Engineer: The target is the ECF RNA polymerase sigma factor SigW from Planctomycetota.

Target sequence: MNEQQEWAIAQGLRAGDPEAWRTFYDTFCERVWRTAARRVGANSADVADVVQETFLAAARSAGQFDPERGPLWAWLTGILRNQVALQFRKKQRHQRIRELGVPSGQDRHEQQRAELAALVREALTELNDDYGSLLTAKYLDEETVEEIAASEQTTTTAVRSKLARARRAFRDAYDQLTTDSPVTNTGQNHDK

Starting minibinder: MTQEEIEATMREFRGLFRGFYPTATDEIFALIFLYFFFFYGDDPEVLRRLQEVQREWKAYRAAQ

The predicted pose of the binder on its target:
């Protein structure tokens, strides 16, 4: 799709034009679906939910799209990334509850990995959506700083600065969790 | 970080995966990598060594 077509779609999205929304959906739906499937896995219901929520969120925030800050797809992937992060955090809270009943007899190294992973998951869910979404995009979805900068319509310098702040927030959240949980894996706690 | 602390940190990280690359999932590896990166990755040598392990993991998974 060329720049002239993107500008026309963007104008229609801002104006609430139903035809522009149909064109937008038809243009990006397959690409959004493939990207969501790569990120949330094989469960087609989870993928469908993420895709639907992505387009609904795009509709609600269309007035915030700025074609001077980047292409329409980059803006849409920012929204998709947020929806993937929300789905991930919902799954991790659900998984956390089930892990309280983990049977005895697991390999000690597997149990250590699962315990550390559960604490990391919980710390990510304690972050505000902006930081949690950023860390998920960078480190779980393996997006580059350049891709994140395009999707957030900002610079790579700003993304690196925000990553540093998000990492500090994660460390604080993790430390609070381990302070409130007296049973910790000794080899996995950094300052205790 | 002292060199001894760096070696202990990297031994701990690699020890969690004692030949278990075939049994670890991408999600579990990523979460454990995030822990070490977030707490120790400001040290340039730790960051370099964590990135080496991440590249090894990605190469292993790509061969599957």
């Amino acid at each position: 799709m060329n720049e002239q077509q993107e500008w026309a779609i963007a104008q229609g999205l801002r104006a609430g034009d139903p035809e522009a929304w149909r064109t937008f959906y038809d243009t990006f739906c397959e690409r959004v679906w493939r990207t969501a499937a790569r990120r949330v896995g094989a469960n087609s219901a989870d993928v469908a939910d993420v895709v639907q929520e992505t387009f609904l969120a795009a509709a609600r925030s269309a007035g915030q799209f700025d074609p001077e800050r980047g292409p329409l797809w980059a803006w849409l992937t920012g929204i998709l990334r947020n929806q993937v992060a929300l789905q991930f955090r919902k799954k991790q809270r659900h998984q956390r509850i089930r892990e309280l009943g983990v049977p005895s007899g697991q390999d000690r190294h597997e149990q250590q990995r699962a315990e550390l992973a559960a604490l990391v998951r919980e710390a990510l869910t304690e972050l505000n959506d902006d930081y949690g979404s950023l860390l998920t995009a960078k480190y779980l979805d393996e997006e580059t700083v350049e891709e994140i900068a395009a999707s957030e319509q900002t610079t790579t310098t700003a993304v690196r600065s925000k990553l540093a702040r998000a990492r500090r927030a994660f460390r604080d959240a993790y430390d609070q969790l381990t302070t409130d949980s007296p049973v910790t894996n000794t080899g996995q706690n950094h300052d205790k | 970080m002292t060199q001894e602390e760096i070696e202990a940190t990297m031994r701990e990280f690699r020890g969690l995966f004692r030949g278990f690359y075939p049994t670890a999932t991408d999600e579990i590896f990523a979460l454990i990598f995030l822990y070490f990166f977030f707490f120790y990755g400001d040290d340039p040598e730790v960051l370099r060594r964590l990135q080496e392990v991440q590249r090894e993991w990605k190469a292993y998974r790509a061969a599957q």

Analyst: Every structure and binding outcome here is predicted by computation rather than measured.

Engineer: Binder loop residue R18 lies against the target's H109 and hydrogen-bonds to it. What does R18W do?

Analyst: Predicted binding is essentially unchanged, so the start remains the working design. Tryptophan meets H109 without the hydrogen bond, suggesting that bond is dispensable.

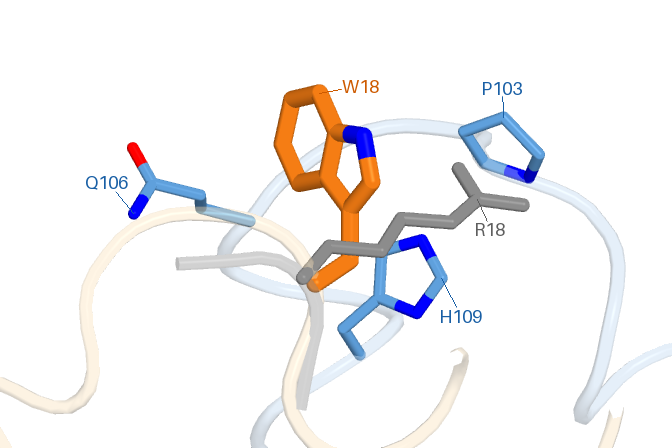
R18W near target P103, Q106 and H109, with the old binder overlaid on the new pose (old side chain gray, new orange, target blue). These views use one predicted model apiece and draw its polar contacts as dashes; some don't hold up in repeat predictions, and the text doesn't count them.

Engineer: In binder helix 2, F39 touches target R171, Y174 and H190, while loop residue D42 forms a salt bridge with target R167. What about F39Y+D42R?

Analyst: The variant is predicted to bind worse and is dropped. Its pose is uncertain. Arginine might repel R167, or tyrosine's hydroxyl might fit poorly, but the effects cannot be separated.

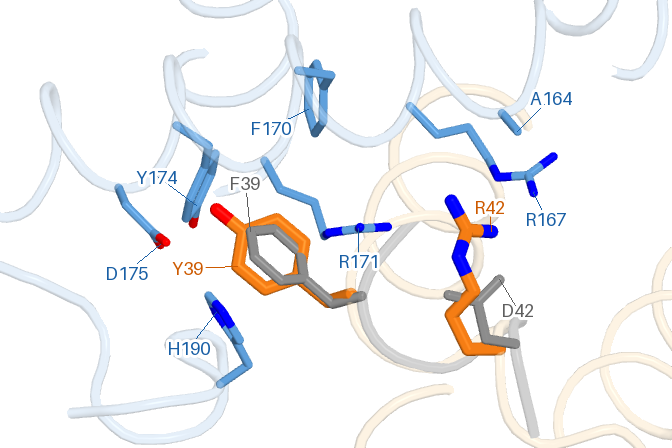
F39Y+D42R overlaid on the earlier pose, near target R167, R171, Y174 and H190.

Engineer: F38, in binder helix 2, contacts target L135, Y139, R167 and F170, and its backbone hydrogen-bonds to R171. How does F38A fare?

Analyst: Predicted binding is improved, making this the working design. Alanine retains F170 and the backbone bond. Elsewhere, binder G15 gains a backbone hydrogen bond to target H109, and binder L16 and E27 reach target Q112 and F88, respectively. Removing the ring may let the binder settle more comfortably.

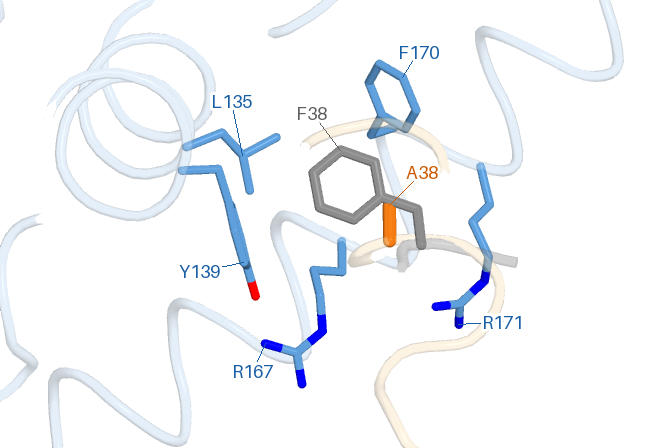
F38A among target L135, Y139, R167, F170 and R171.

Engineer: On the same helix, A30 rests against target L140. And A30Y?

Analyst: Predicted binding stays about level, so alanine remains. Tyrosine touches the same leucine, and its extra bulk apparently adds little.

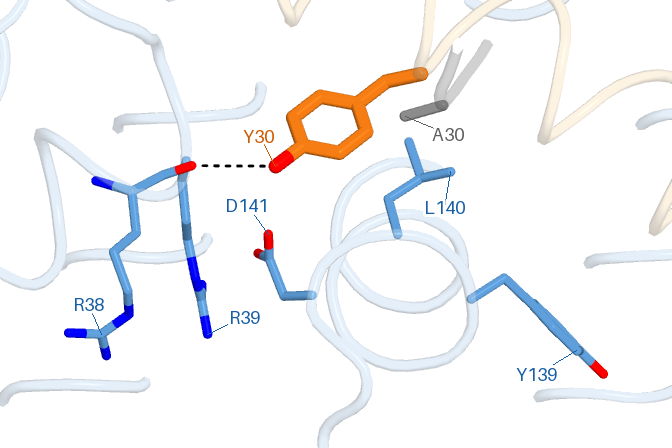
A30Y beside target Y139, L140 and D141.

Engineer: Binder loop residue Y21 has no consistent target contact. What happens with Y21A?

Analyst: It is predicted to strengthen binding and is kept. Alanine has no lasting partner either, though binder T23 gains target E110 and binder L16 loses target Q112. These contacts leave the gain unexplained.

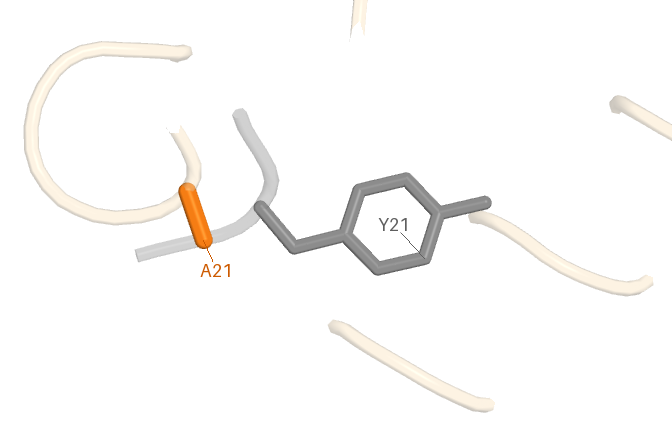
Y21A with the old binder overlaid on the new pose and no target residue close enough to draw.

Engineer: The binder's loop residue F20 grazes target D107 and R113. Its E27, in helix 2, touches target F88, forms salt bridges with K91 and R121, and hydrogen-bonds to Q92. What about F20W+E27N?

Analyst: Predicted binding is reduced, and neither replacement stays. Tryptophan finds no stable contact, while asparagine makes only a hydrogen bond to R121. Losing the negative charge could be responsible, though that replacement is not isolated.

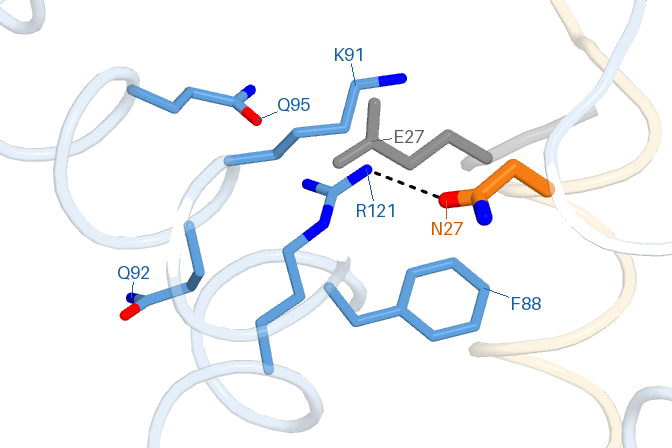
E27N near target F88, K91, Q92 and R121.

Engineer: L16, in binder helix 1, leans on target R113 and makes a backbone hydrogen bond to it. With F20 still skimming target D107 and R113, what does L16K+F20Q do?

Analyst: The pair is predicted to weaken binding and is set aside. The pose shifts, both new residues only brush R113, and binder F17 and T23 lose their hold on it. Lysine's positive charge may be unwelcome beside that arginine, but glutamine could also contribute.

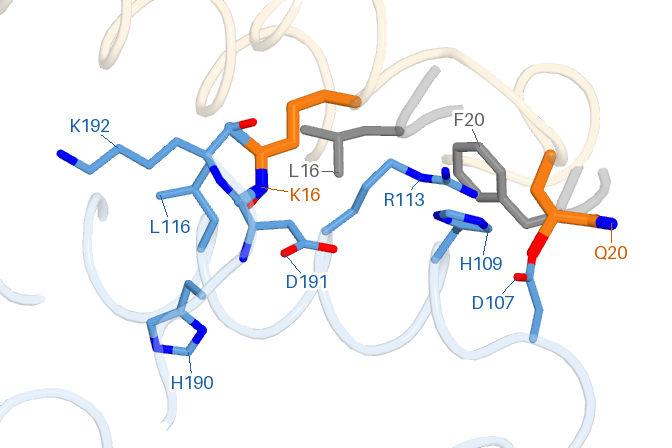
L16K+F20Q near target D107, R113 and L116.

Engineer: Binder F39 now contacts target R171, Y174 and D175. Q54, in binder helix 3, touches target E142 and hydrogen-bonds to the backbone of Y139. How about F39M+Q54R?

Analyst: There is little change in predicted binding, so the working design stands. Methionine keeps R171 and Y174, while arginine preserves glutamine's contacts and adds a salt bridge to E142. The effects could be small or could cancel.

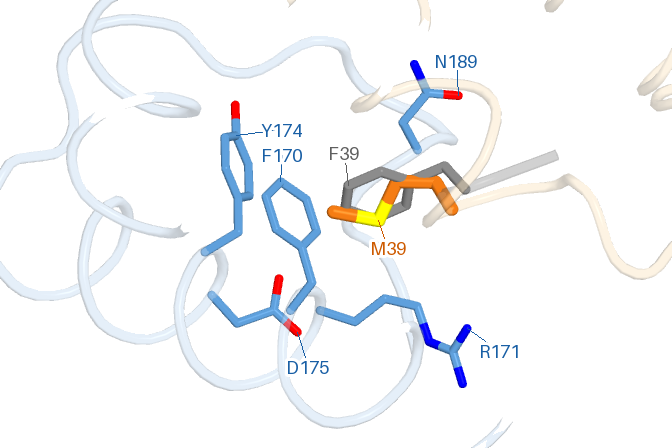
F39M beside target R171, Y174 and D175.

Engineer: Binder R18 now only brushes target H109. What of R18K?

Analyst: Predicted binding is effectively unchanged, and lysine is not adopted. It offers the same charge and the same faint contact, which probably explains the tie.

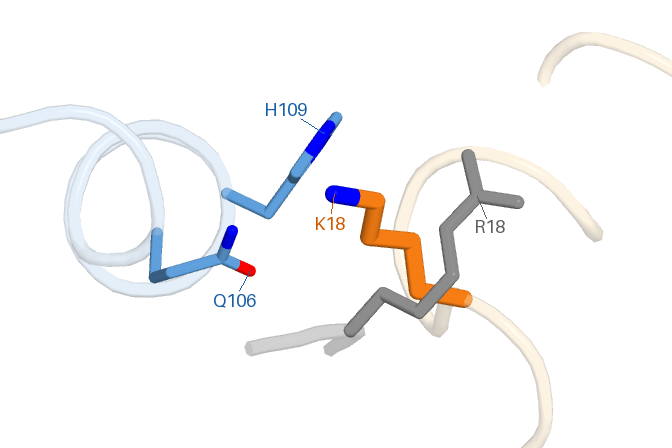
R18K near target Q106 and H109.

Engineer: R18G+A24L replaces that same arginine along with binder loop residue A24, which lightly touches target R113. What follows?

Analyst: This variant is predicted to bind better and becomes the working design. Glycine has no persistent contact, and leucine still only grazes R113. Some contacts disappear elsewhere, including binder F17 with R113, so the interface offers no clear explanation. Loop shape may matter, but neither replacement can take the credit alone.

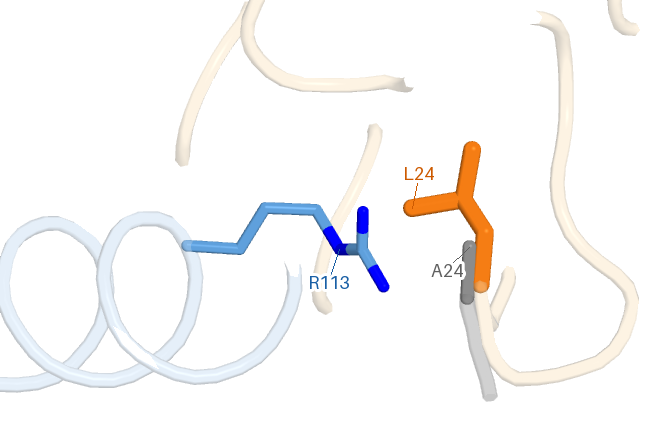
A24L near target R113, with the old binder overlaid on the new pose.

Engineer: Binder A38 touches target F170, and its backbone now hydrogen-bonds to R167 and R171. What does A38G do?

Analyst: Predicted binding is reduced, so alanine stays. Glycine keeps the backbone bonds but loses F170, which binder F39 picks up. Alanine's methyl group probably fills a small space and steadies the helix.

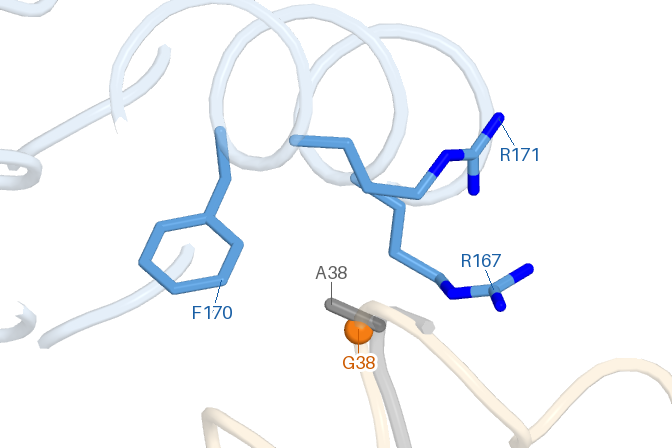
A38G beside target R167, F170 and R171.

Engineer: L34, in binder helix 2, sits against target L124 and Y139. And L34E?

Analyst: It is predicted to bind far worse and is discarded. No reliable pose emerges. A likely cause is the cost of stripping water from a carboxylate in a hydrophobic patch.

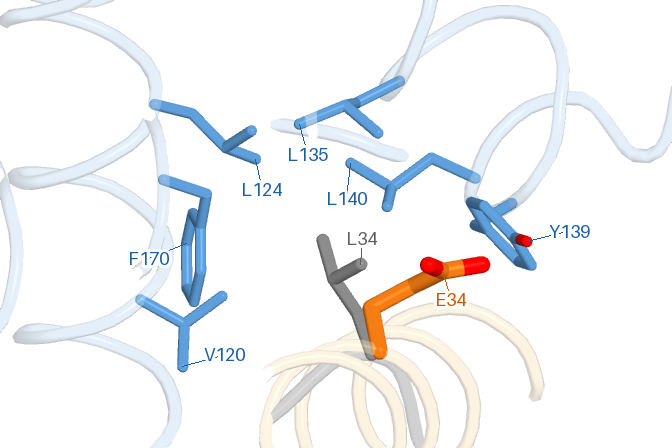
L34E overlaid on the earlier pose, near target L124, L135 and Y139.

Engineer: On that helix, F37 contacts target Y139 and R167, with a backbone hydrogen bond to the latter. How does F37V do?

Analyst: Predicted binding is improved, and valine joins the working design. It keeps only Y139, and binder A38 and D42 also lose their bonds to R167. A smaller side chain may fit more easily, although the contacts alone do not show why.

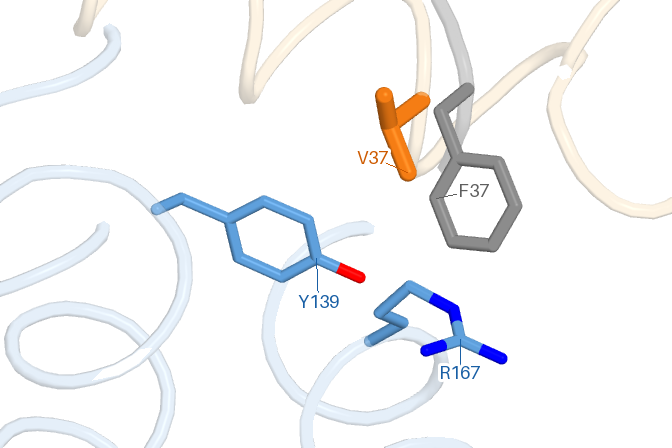
F37V beside target Y139 and R167.

Engineer: Also in binder helix 2, L31 nestles against target A117, V120, R121 and L140. What about L31D?

Analyst: The replacement is predicted to weaken binding, so leucine remains. Aspartate loses L140 and forms a salt bridge with R121, while binder E27 loses its own. The binder seems to give up hydrophobic surface merely to relocate a charge pair.

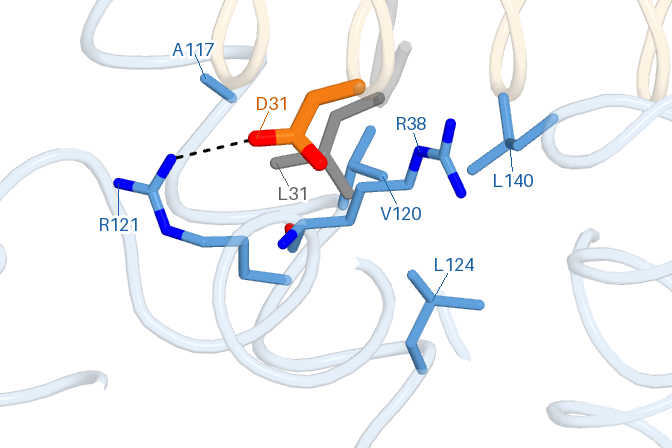
L31D among target A117, V120, R121 and L140.

Engineer: Binder L34 still lies against target L124 and Y139. What happens with L34R?

Analyst: Predicted binding is greatly reduced, and leucine is retained. Arginine touches target L124 and L140 and hydrogen-bonds to T136, but loses Y139. Together with glutamate, it suggests this patch tolerates neither charge.

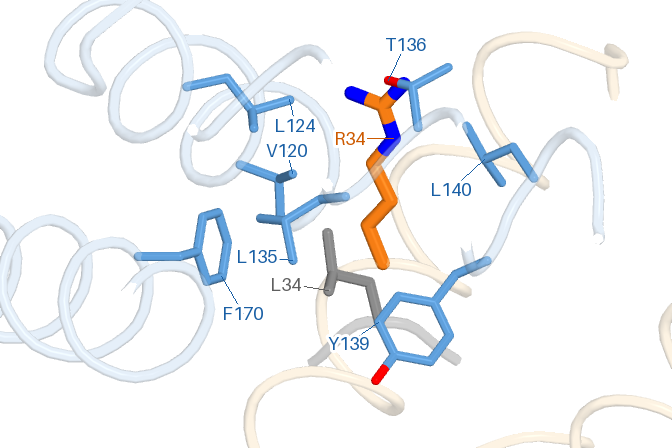
L34R among target L124, T136, Y139 and L140.

Engineer: Binder A38 has its contact with target F170 and its backbone bond to R171. What does A38E do?

Analyst: It is predicted to weaken binding sharply and is not kept. The binder cannot be placed with confidence. Glutamate is plausibly too large and too polar for this spot.

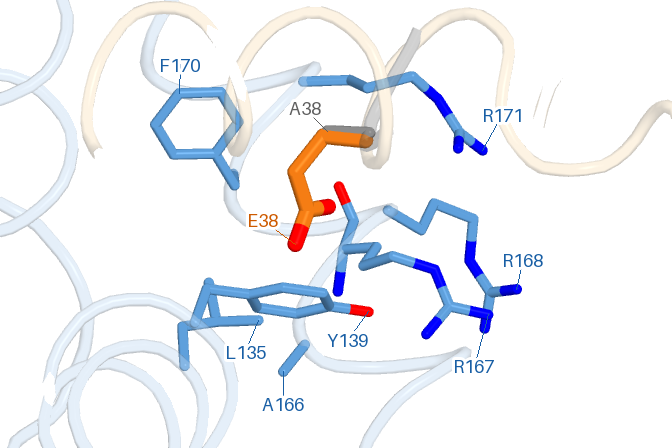
A38E overlaid on the earlier pose, near target L135, R167, F170 and R171.

Engineer: Which design is best overall?

Analyst: The one carrying R18G+Y21A+A24L+F37V+F38A. It is predicted to bind far better than the start, with a confidently modelled interface.

Final sequence: MTQEEIEATMREFRGLFGGFAPTLTDEIFALIFLYFVAFYGDDPEVLRRLQEVQREWKAYRAAQ

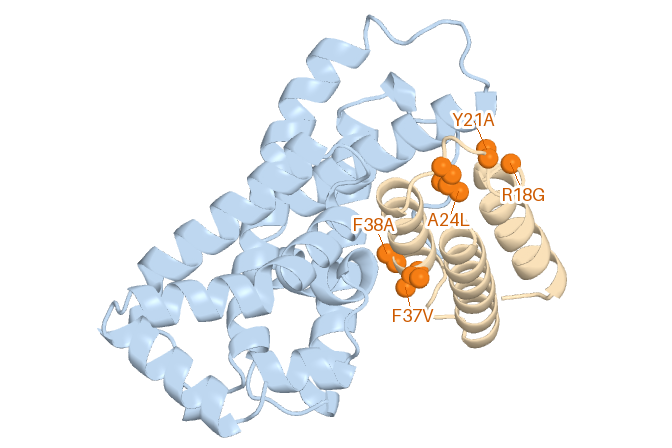
The final complex, with the target pale blue, the binder pale orange and side chains that differ from the start as orange spheres.

Engineer: What does this target want from a binder?

Analyst: The predictions favor a hydrophobic face on binder helix 2, with L31, I32, L34 and Y35 covering target L116, V120, L124, Y139 and L140, and binder F39 against target Y174. Size matters along that face: valine is preferred to phenylalanine at 37, and alanine to phenylalanine, glycine or glutamate at 38.

Polar contacts surround it, with binder E27 paired with target R121, binder K58 with target E142, and binder T23 and the L16 backbone with target R113. In the loop before helix 2, the predictions favor alanine at 21 and the G18 and L24 combination, despite little direct contact.

They argue against charge at binder positions 34 and 38 above all, and also against aspartate at 31. An added salt bridge or hydrogen bond is no assurance of better predicted binding, especially when it costs a well-placed leucine.